Researcher: The target is the tetrapod CO040 protein, and the binder is a nanobody, both numbered sequentially along the chain.

Target: MLGRVCRPAVSVTAVARAAAVRAHTMPRKEGKEGKGRKTEPPAAAHPAGPVVLDKSGSVLIAVHAKPGSKLNAVTDVTTEAVGVAIAAPPTEGEANAELCLYLSKVLEVRKSEVNLHKGGKSREKVVKISAAITPEVVLEKLKSEASKS

Starting design: QVQLVESGGGLVQAGGSLRLSCAVSGRTSSVKQVGWFRQAPGKEREFVATITLVFDLELYADSVKGRFTISRDTAKNMVFLQMNSLKIEDTALYYCAVSKLYYSGTYSRPDVYDYWGQGTQVTVSS

Predicted structure:
Amino acid sequence: MLGRVCRPAVSVTAVARAAAVRAHTMPRKEGKEGKGRKTEPPAAAHPAGPVVLDKSGSVLIAVHAKPGSKLNAVTDVTTEAVGVAIAAPPTEGEANAELCLYLSKVLEVRKSEVNLHKGGKSREKVVKISAAITPEVVLEKLKSEASKS
Amino acid sequence: QVQLVESGGGLVQAGGSLRLSCAVSGRTSSVKQVGWFRQAPGKEREFVATITLVFDLELYADSVKGRFTISRDTAKNMVFLQMNSLKIEDTALYYCAVSKLYYSGTYSRPDVYDYWGQGTQVTVSS
Repeated sequence: MLGRVCRPAVSVTAVARAAAVRAHTMPRKEGKEGKGRKTEPPAAAHPAGPVVLDKSGSVLIAVHAKPGSKLNAVTDVTTEAVGVAIAAPPTEGEANAELCLYLSKVLEVRKSEVNLHKGGKSREKVVKISAAITPEVVLEKLKSEASKS
Repeated sequence: QVQLVESGGGLVQAGGSLRLSCAVSGRTSSVKQVGWFRQAPGKEREFVATITLVFDLELYADSVKGRFTISRDTAKNMVFLQMNSLKIEDTALYYCAVSKLYYSGTYSRPDVYDYWGQGTQVTVSS
């Protein structure tokens, strides 16, 4: 569909749209209809957004921190970062601790499972979640929290 | 908007090493992910390695895992591919490519990368 994506392989128009002869041994390989084959263009690329899985099975969240707020809030979830207003002074130690505590409540995980991975002195932070939770569930909870404001 | 220049290719004997460099310029703040791909004559472009710049997550094709290492120098806007224990089948034109978005499940697809370099040739001889 998108021809501008670089000439490369993708002649995307072309998507091939190769409805291959299906490997009949995989019952749900084809989606909701159970047709067992892919009849559409190649699945659209799915950006991971701001929440990804690391090699150890922990979840990483890219956070844009906004300290000095009156209330904690997830302000937005973009493809680049999760915006978080933090009810703490903009001193790095207080804001970092409050961010991790707040996210532990939003994600319903233990406080000890939420740690600052990168960006202690920066508003661009990475938070690591070591709980048994998936990036998809984390993203869902963050988007739900963002909709409350 | 973003320009990419690969360097470091050349001729090397099997078992040897090369280090490829990708200099990224232009609107570098928009770059979220950098990948290396390669293409041998008559074959499709093949994923080699990628690094996410915010998370520093490194992901590799199985065929190069343990032999190749992707890394970066943020201050210089450079991304590197250290290639060790090179094999004849590693011979290819190597490209760096950047994406303005993060991709964790489709990072090996060329179509998720927005800008591409011209490539640097790596030739491995016996």

How does it sit?

Modeller: Every structure and binding effect here is inferred by computation, not observed. In CDR2, Phe55 rests on target strand residues Val52, Leu60, Ile61, Ala62 and Val126, while Asp56 forms a salt bridge with target Lys118. CDR3 follows the target from Ala43 to Ala48, and CDR1's Lys32 lies against target Glu80.

Researcher: What does p.Lys32Arg/p.Gly105Arg do to the binder?

Modeller: Predicted binding is improved, making this the parent sequence. Arg32 still leans on target Glu80. In CDR3, where glycine had no lasting contact, Arg105 forms a salt bridge with target Glu136. That charge pair is a plausible cause, though both substitutions arrive together and the pose shifts.

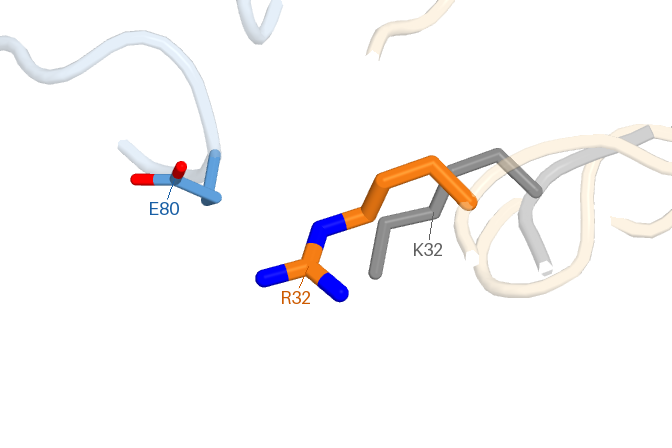
Binder p.Lys32Arg beside target Glu80, with the old side chain gray, the new one orange and target residues blue. Throughout, dashed lines are the polar contacts of just the one model drawn; the text follows the consensus of the predictions, so the two can differ.

Researcher: And p.Leu101Gln/p.Asp111Glu, in CDR3?

Modeller: Predicted binding is essentially unchanged, so the parent stays. Polar glutamine lies against target Pro47 as leucine did, and neither acid at 111 holds a contact. Binder Arg109 slips off target Ala45.

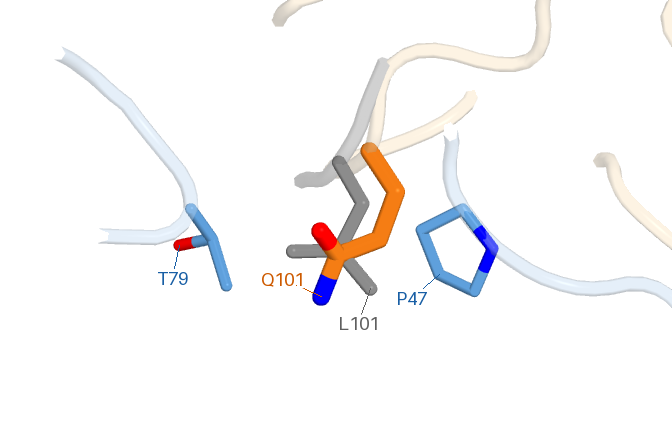
Binder p.Leu101Gln with target Pro47 and Thr79.

Researcher: What about p.Leu101Gln/p.Ser104Gly/p.Pro110Asp?

Modeller: Computed binding goes down. Gln101 keeps target Pro47, and position 110 stays disengaged. Ser104 sat against target Val52, whereas glycine only grazes target Ala48 in a shifted pose. The lost packing, or a looser loop, may be the cost.

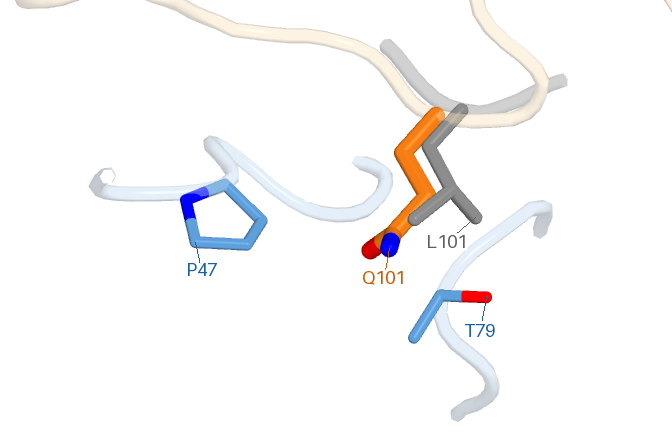
Binder p.Leu101Gln near target Pro47 and Thr79.

Researcher: How does p.Leu101Ile/p.Tyr102Phe fare?

Modeller: It comes out far behind in the prediction, with no reliable placement on the target. Leu101 had covered target Pro47, and Tyr102 had a backbone hydrogen bond with target Ala48. Phenylalanine could make that same bond, so the contacts leave the drop unexplained.

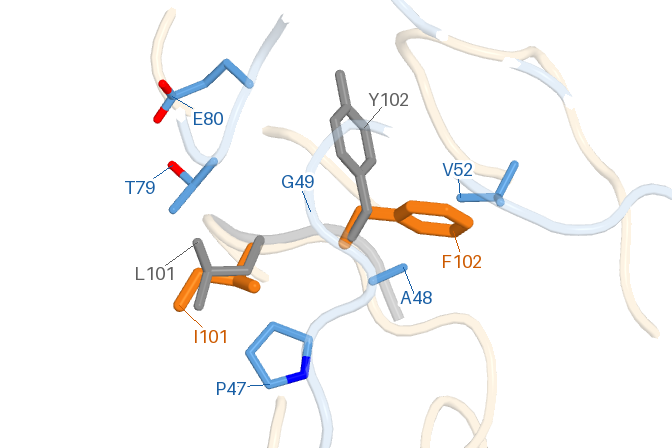
Binder p.Leu101Ile/p.Tyr102Phe, laid onto the parent's pose, with target Pro47, Ala48 and Gly49.

Researcher: And p.Phe55Tyr/p.Glu58Gln/p.Asp111Leu?

Modeller: Predicted binding is about level, in a different pose. Tyr55 keeps target Ala62 and Val126 but leaves Val52, Leu60 and Ile61 for a more polar area including Glu80, Glu124 and Lys125, which may suit its hydroxyl. Position 58 loses a faint touch on target Lys55, and Leu111 finds target Ala48 and Thr79. The parent stays.

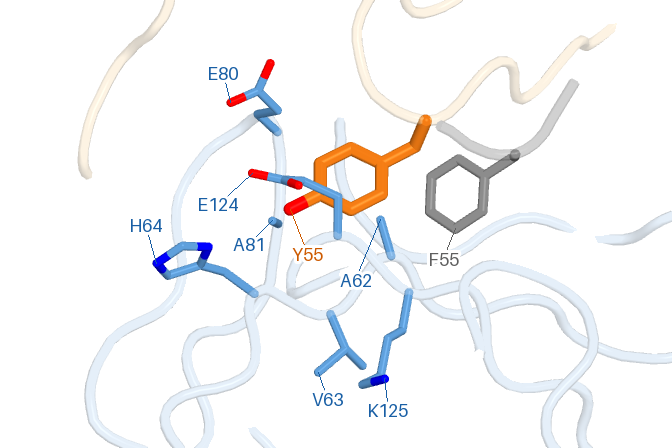
Binder p.Phe55Tyr among target Ala62, Val63, Glu80, Glu124 and Lys125.

Researcher: What happens with p.Leu101Gln/p.Pro110Asp?

Modeller: Predicted binding is roughly unchanged, and so is the parent. The pose shifts, but Gln101 still meets target Pro47 and position 110 stays free. The earlier triple differed only by p.Ser104Gly, which points to glycine as the liability in that setting.

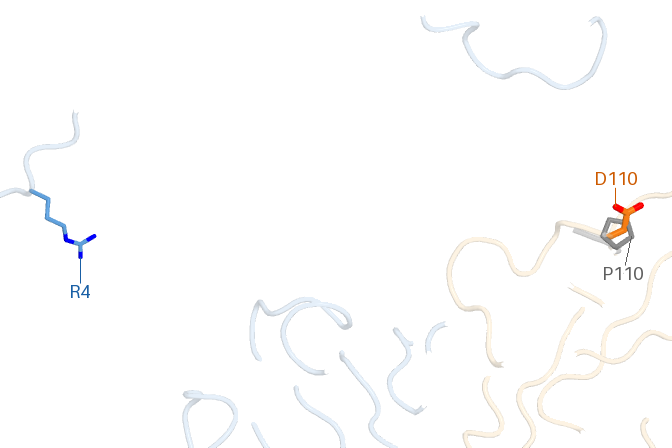
Binder p.Pro110Asp with target Arg4.

Researcher: How about p.Thr52Leu/p.Arg109Lys?

Modeller: Computed binding goes up sharply, giving a new parent sequence. In CDR2, Leu52 brushes target Val52, where threonine had no steady partner. Lys109 lies against target His46, replacing arginine's contacts with Ala43 and Ala45. Binder Tyr102's backbone bond moves from target Ala48 to Gly49, binder Leu101 and Tyr103 settle on Ala48, and binder Val54 loses its backbone bond to target Lys118. CDR3 may fit better this way, but neither substitution can be credited alone.

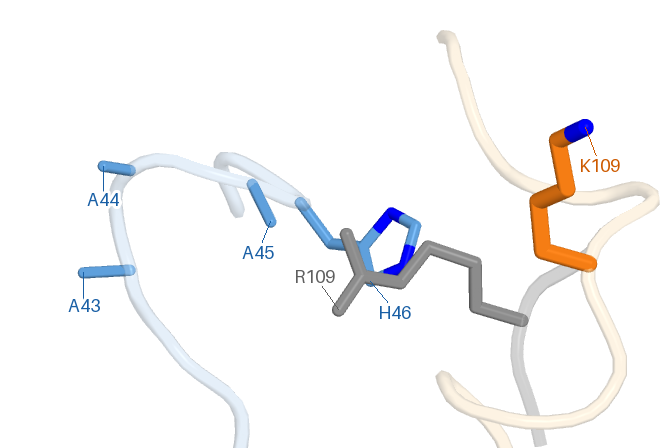
Binder p.Arg109Lys along target Ala43 to His46.

Researcher: From that parent, p.Val54Gly/p.Arg105Gly?

Modeller: Predicted binding is greatly reduced. Val54 lightly touched target Ala62, Lys118 and Val126, while glycine makes a backbone hydrogen bond to Lys118. Gly105 loses the salt bridge to target Glu136. That loss probably matters, and two glycines may also loosen the loops.

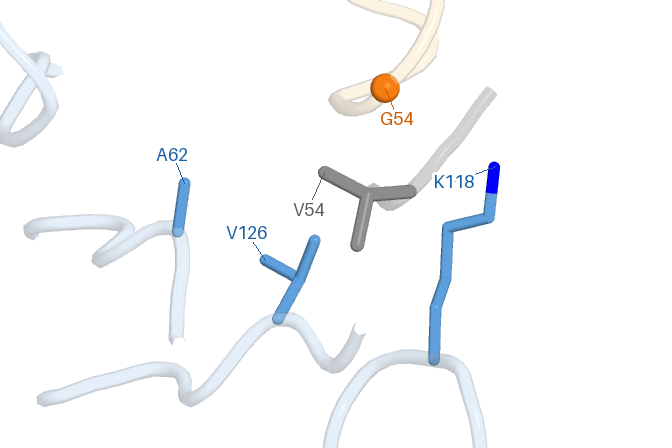
Binder p.Val54Gly with target Ala62, Lys118 and Val126.

Researcher: And p.Arg32Gly/p.Tyr103His?

Modeller: This design falls far behind in the prediction. Gly32 abandons target Glu80. Tyr103 spanned target His46, Pro47 and Ala48, but the smaller histidine keeps only Ala48. Binder Thr106, Lys109 and Val112 also leave His46, and new contacts from binder Leu101 and Arg105 apparently cannot compensate.

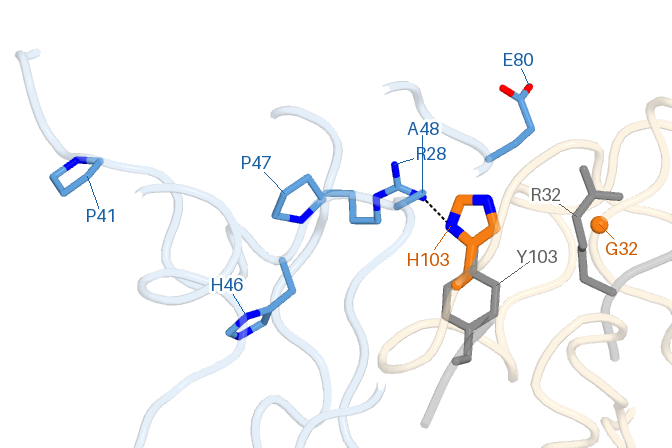
Binder p.Arg32Gly/p.Tyr103His with target His46, Pro47, Ala48 and Glu80.

Researcher: What of p.Tyr103Phe/p.Arg105Asn/p.Asp111Ala?

Modeller: Computed binding goes down. Phe103 retains tyrosine's partners, and Ala111 skims target His46 as aspartate did. The clearest loss is at 105, where short, neutral asparagine hardly reaches target Glu136 and cannot form a salt bridge.

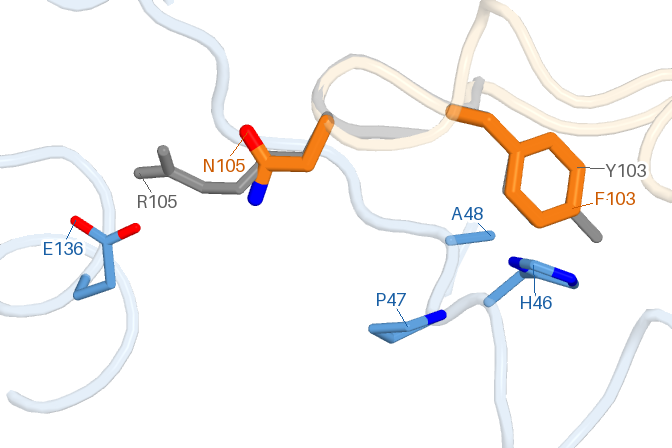
Binder p.Tyr103Phe/p.Arg105Asn with target His46 to Ala48 and Glu136, the parent laid onto the new pose.

Researcher: And p.Tyr103Phe/p.Val112Ala?

Modeller: Predicted binding is heavily reduced. Here Phe103 keeps target Pro47 and Ala48 but loses His46, and the smaller Ala112 gives up valine's contact with His46 too. Enclosing that histidine seems important, though the two effects cannot be separated.

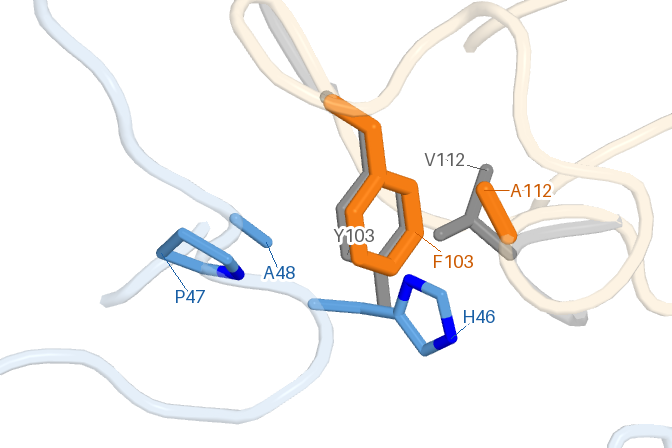
Binder p.Tyr103Phe/p.Val112Ala with target His46 to Ala48, the parent laid onto the new pose.

Researcher: What does p.Tyr103His/p.Arg105Ser give?

Modeller: It comes out behind in the prediction, in another pose. His103 again holds only target Ala48. Ser105 trades the salt bridge with target Glu136 for packing and a hydrogen bond to the backbone of target His46, seemingly too little to cover both losses.

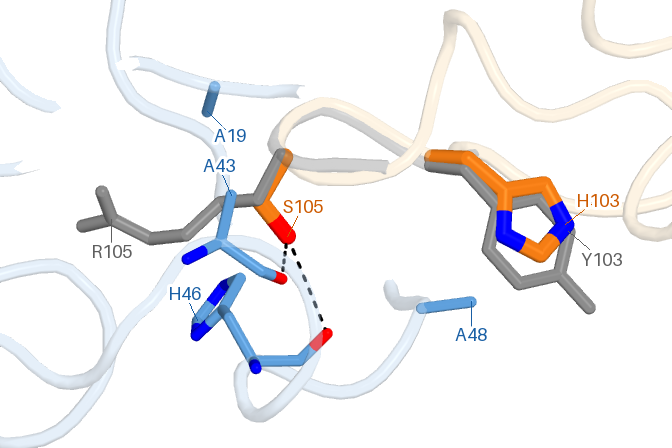
Binder p.Tyr103His/p.Arg105Ser with target Ala43, His46 and Ala48, the parent laid onto the new pose.

Researcher: How does p.Val54Leu/p.Asp111Glu compare?

Modeller: Predicted binding is much the same, and the parent stands. Leu54 sits more fully on target Ala62 and Val126, and the longer Glu111 hydrogen-bonds to target His46, which aspartate only skimmed. The contacts do not explain why this brings no gain.

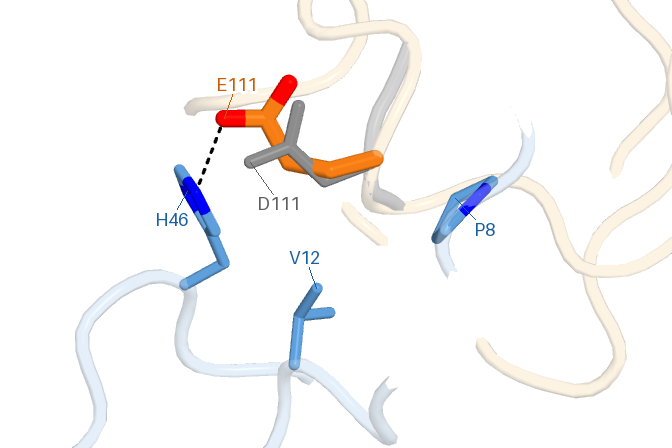
Binder p.Asp111Glu with target Pro8, Val12 and His46, the parent laid onto the new pose.

Researcher: And p.Asp56Glu/p.Asp111Arg?

Modeller: Computed binding goes down. Glu56 preserves the salt bridge to target Lys118 and adds packing, while Arg111 remains at the fringe of target His46. No lost contact accounts for it, though the charge reversal close to binder Lys109 might unsettle CDR3.

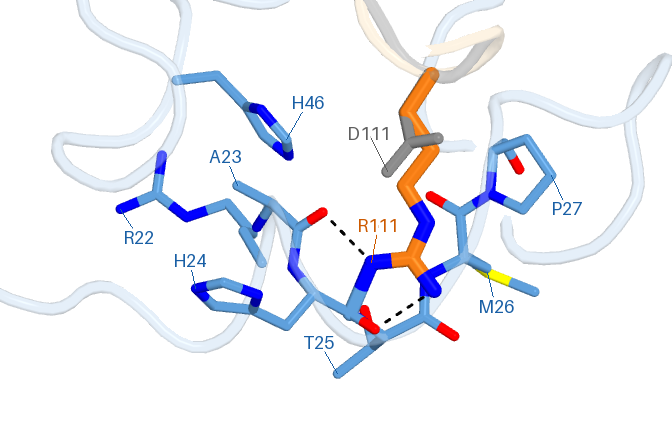
Binder p.Asp111Arg with target Arg22 to Pro27 and His46, the parent laid onto the new pose.

Researcher: What about p.Phe55Trp/p.Lys109Thr?

Modeller: Predicted binding is severely reduced, and no dependable pose emerges. Tryptophan may be too bulky for phenylalanine's hydrophobic patch around target Leu60, and threonine may be too short to replace lysine on target His46. Either could be responsible.

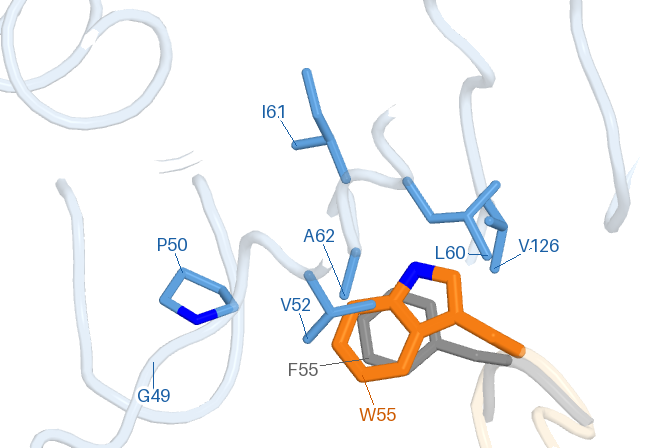
Binder p.Phe55Trp, laid onto the parent's pose, with target Val52, Leu60, Ile61, Ala62 and Val126.

Researcher: And p.Leu101Met/p.Thr106Gln?

Modeller: The design comes out behind in the prediction. Met101 keeps target Ala48 but drops leucine's contact with target Glu80, while Gln106 stays on target His46 as threonine did. Position 101 no longer links two target loops, which may contribute.

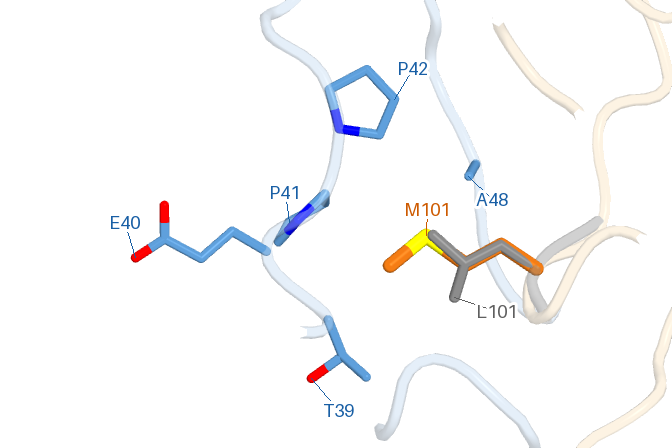
Binder p.Leu101Met with target Thr39 to Pro42 and Ala48, the parent laid onto the new pose.

Researcher: How does p.Leu101Asn/p.Thr106Tyr do?

Modeller: Computed binding falls. Asn101 likewise holds only target Ala48. Tyr106 adds target Pro47 to its His46 contact, but binder Lys109 comes off His46, perhaps crowded out by the ring.

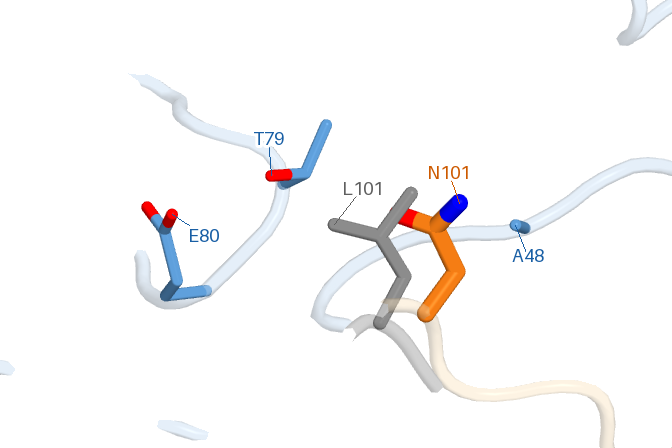
Binder p.Leu101Asn with target Ala48, Thr79 and Glu80.

Researcher: And p.Leu101Gln/p.Ser104Gly/p.Asp111Glu?

Modeller: Predicted binding is improved, and this becomes the parent sequence. Gln101 still links two target loops, through Ala48 and now Thr79. Gly104 eases off target Val52, while binder Leu52 settles onto it. Glu111 hydrogen-bonds to target His46, and binder Val54 regains its backbone bond to target Lys118. Each substitution appeared earlier without a gain, so the benefit probably depends on the combination and this parent.

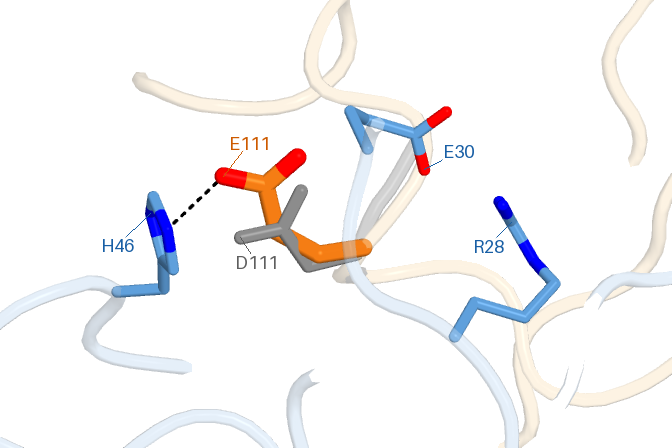
Binder p.Asp111Glu with target Arg28, Glu30 and His46, the previous parent laid onto the new pose.

Researcher: Which design is best overall?

Modeller: That one, far ahead of the start in the prediction and with a confidently modelled interface. It carries p.Lys32Arg/p.Thr52Leu/p.Leu101Gln/p.Ser104Gly/p.Gly105Arg/p.Arg109Lys/p.Asp111Glu.

Final design: QVQLVESGGGLVQAGGSLRLSCAVSGRTSSVRQVGWFRQAPGKEREFVATILLVFDLELYADSVKGRFTISRDTAKNMVFLQMNSLKIEDTALYYCAVSKQYYGRTYSKPEVYDYWGQGTQVTVSS

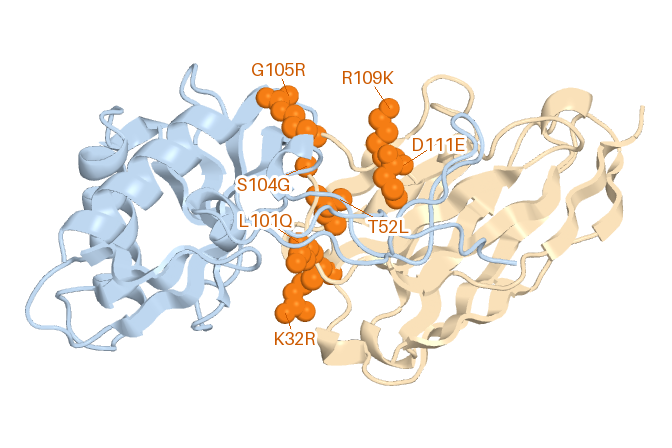
The whole final complex, with the target pale blue, the binder pale orange and side chains that differ from the start as orange spheres.

Researcher: So what does this target want from a binder?

Modeller: The predictions favor hydrophobic side chains on the target's strands, supplied by binder Phe55 and Leu52. They favor complementary charges: binder Asp56 at target Lys118, Arg105 at target Glu136, and Arg32 against target Glu80. In CDR3, they favor Tyr103 across target His46 to Ala48, with Thr106, Lys109, Glu111 and Val112 gathered around His46. Tyr102 pairs its backbone with target Gly49, and a leucine or glutamine at 101 reaches toward the loop holding target Thr79.

They argue against giving up Arg105, shrinking the side chains around target His46, or cutting position 32 to glycine. The pairs p.Leu101Ile/p.Tyr102Phe and p.Phe55Trp/p.Lys109Thr, which left no reliable pose, are also best avoided. Since substitutions came in groups, these single-position preferences remain inferences.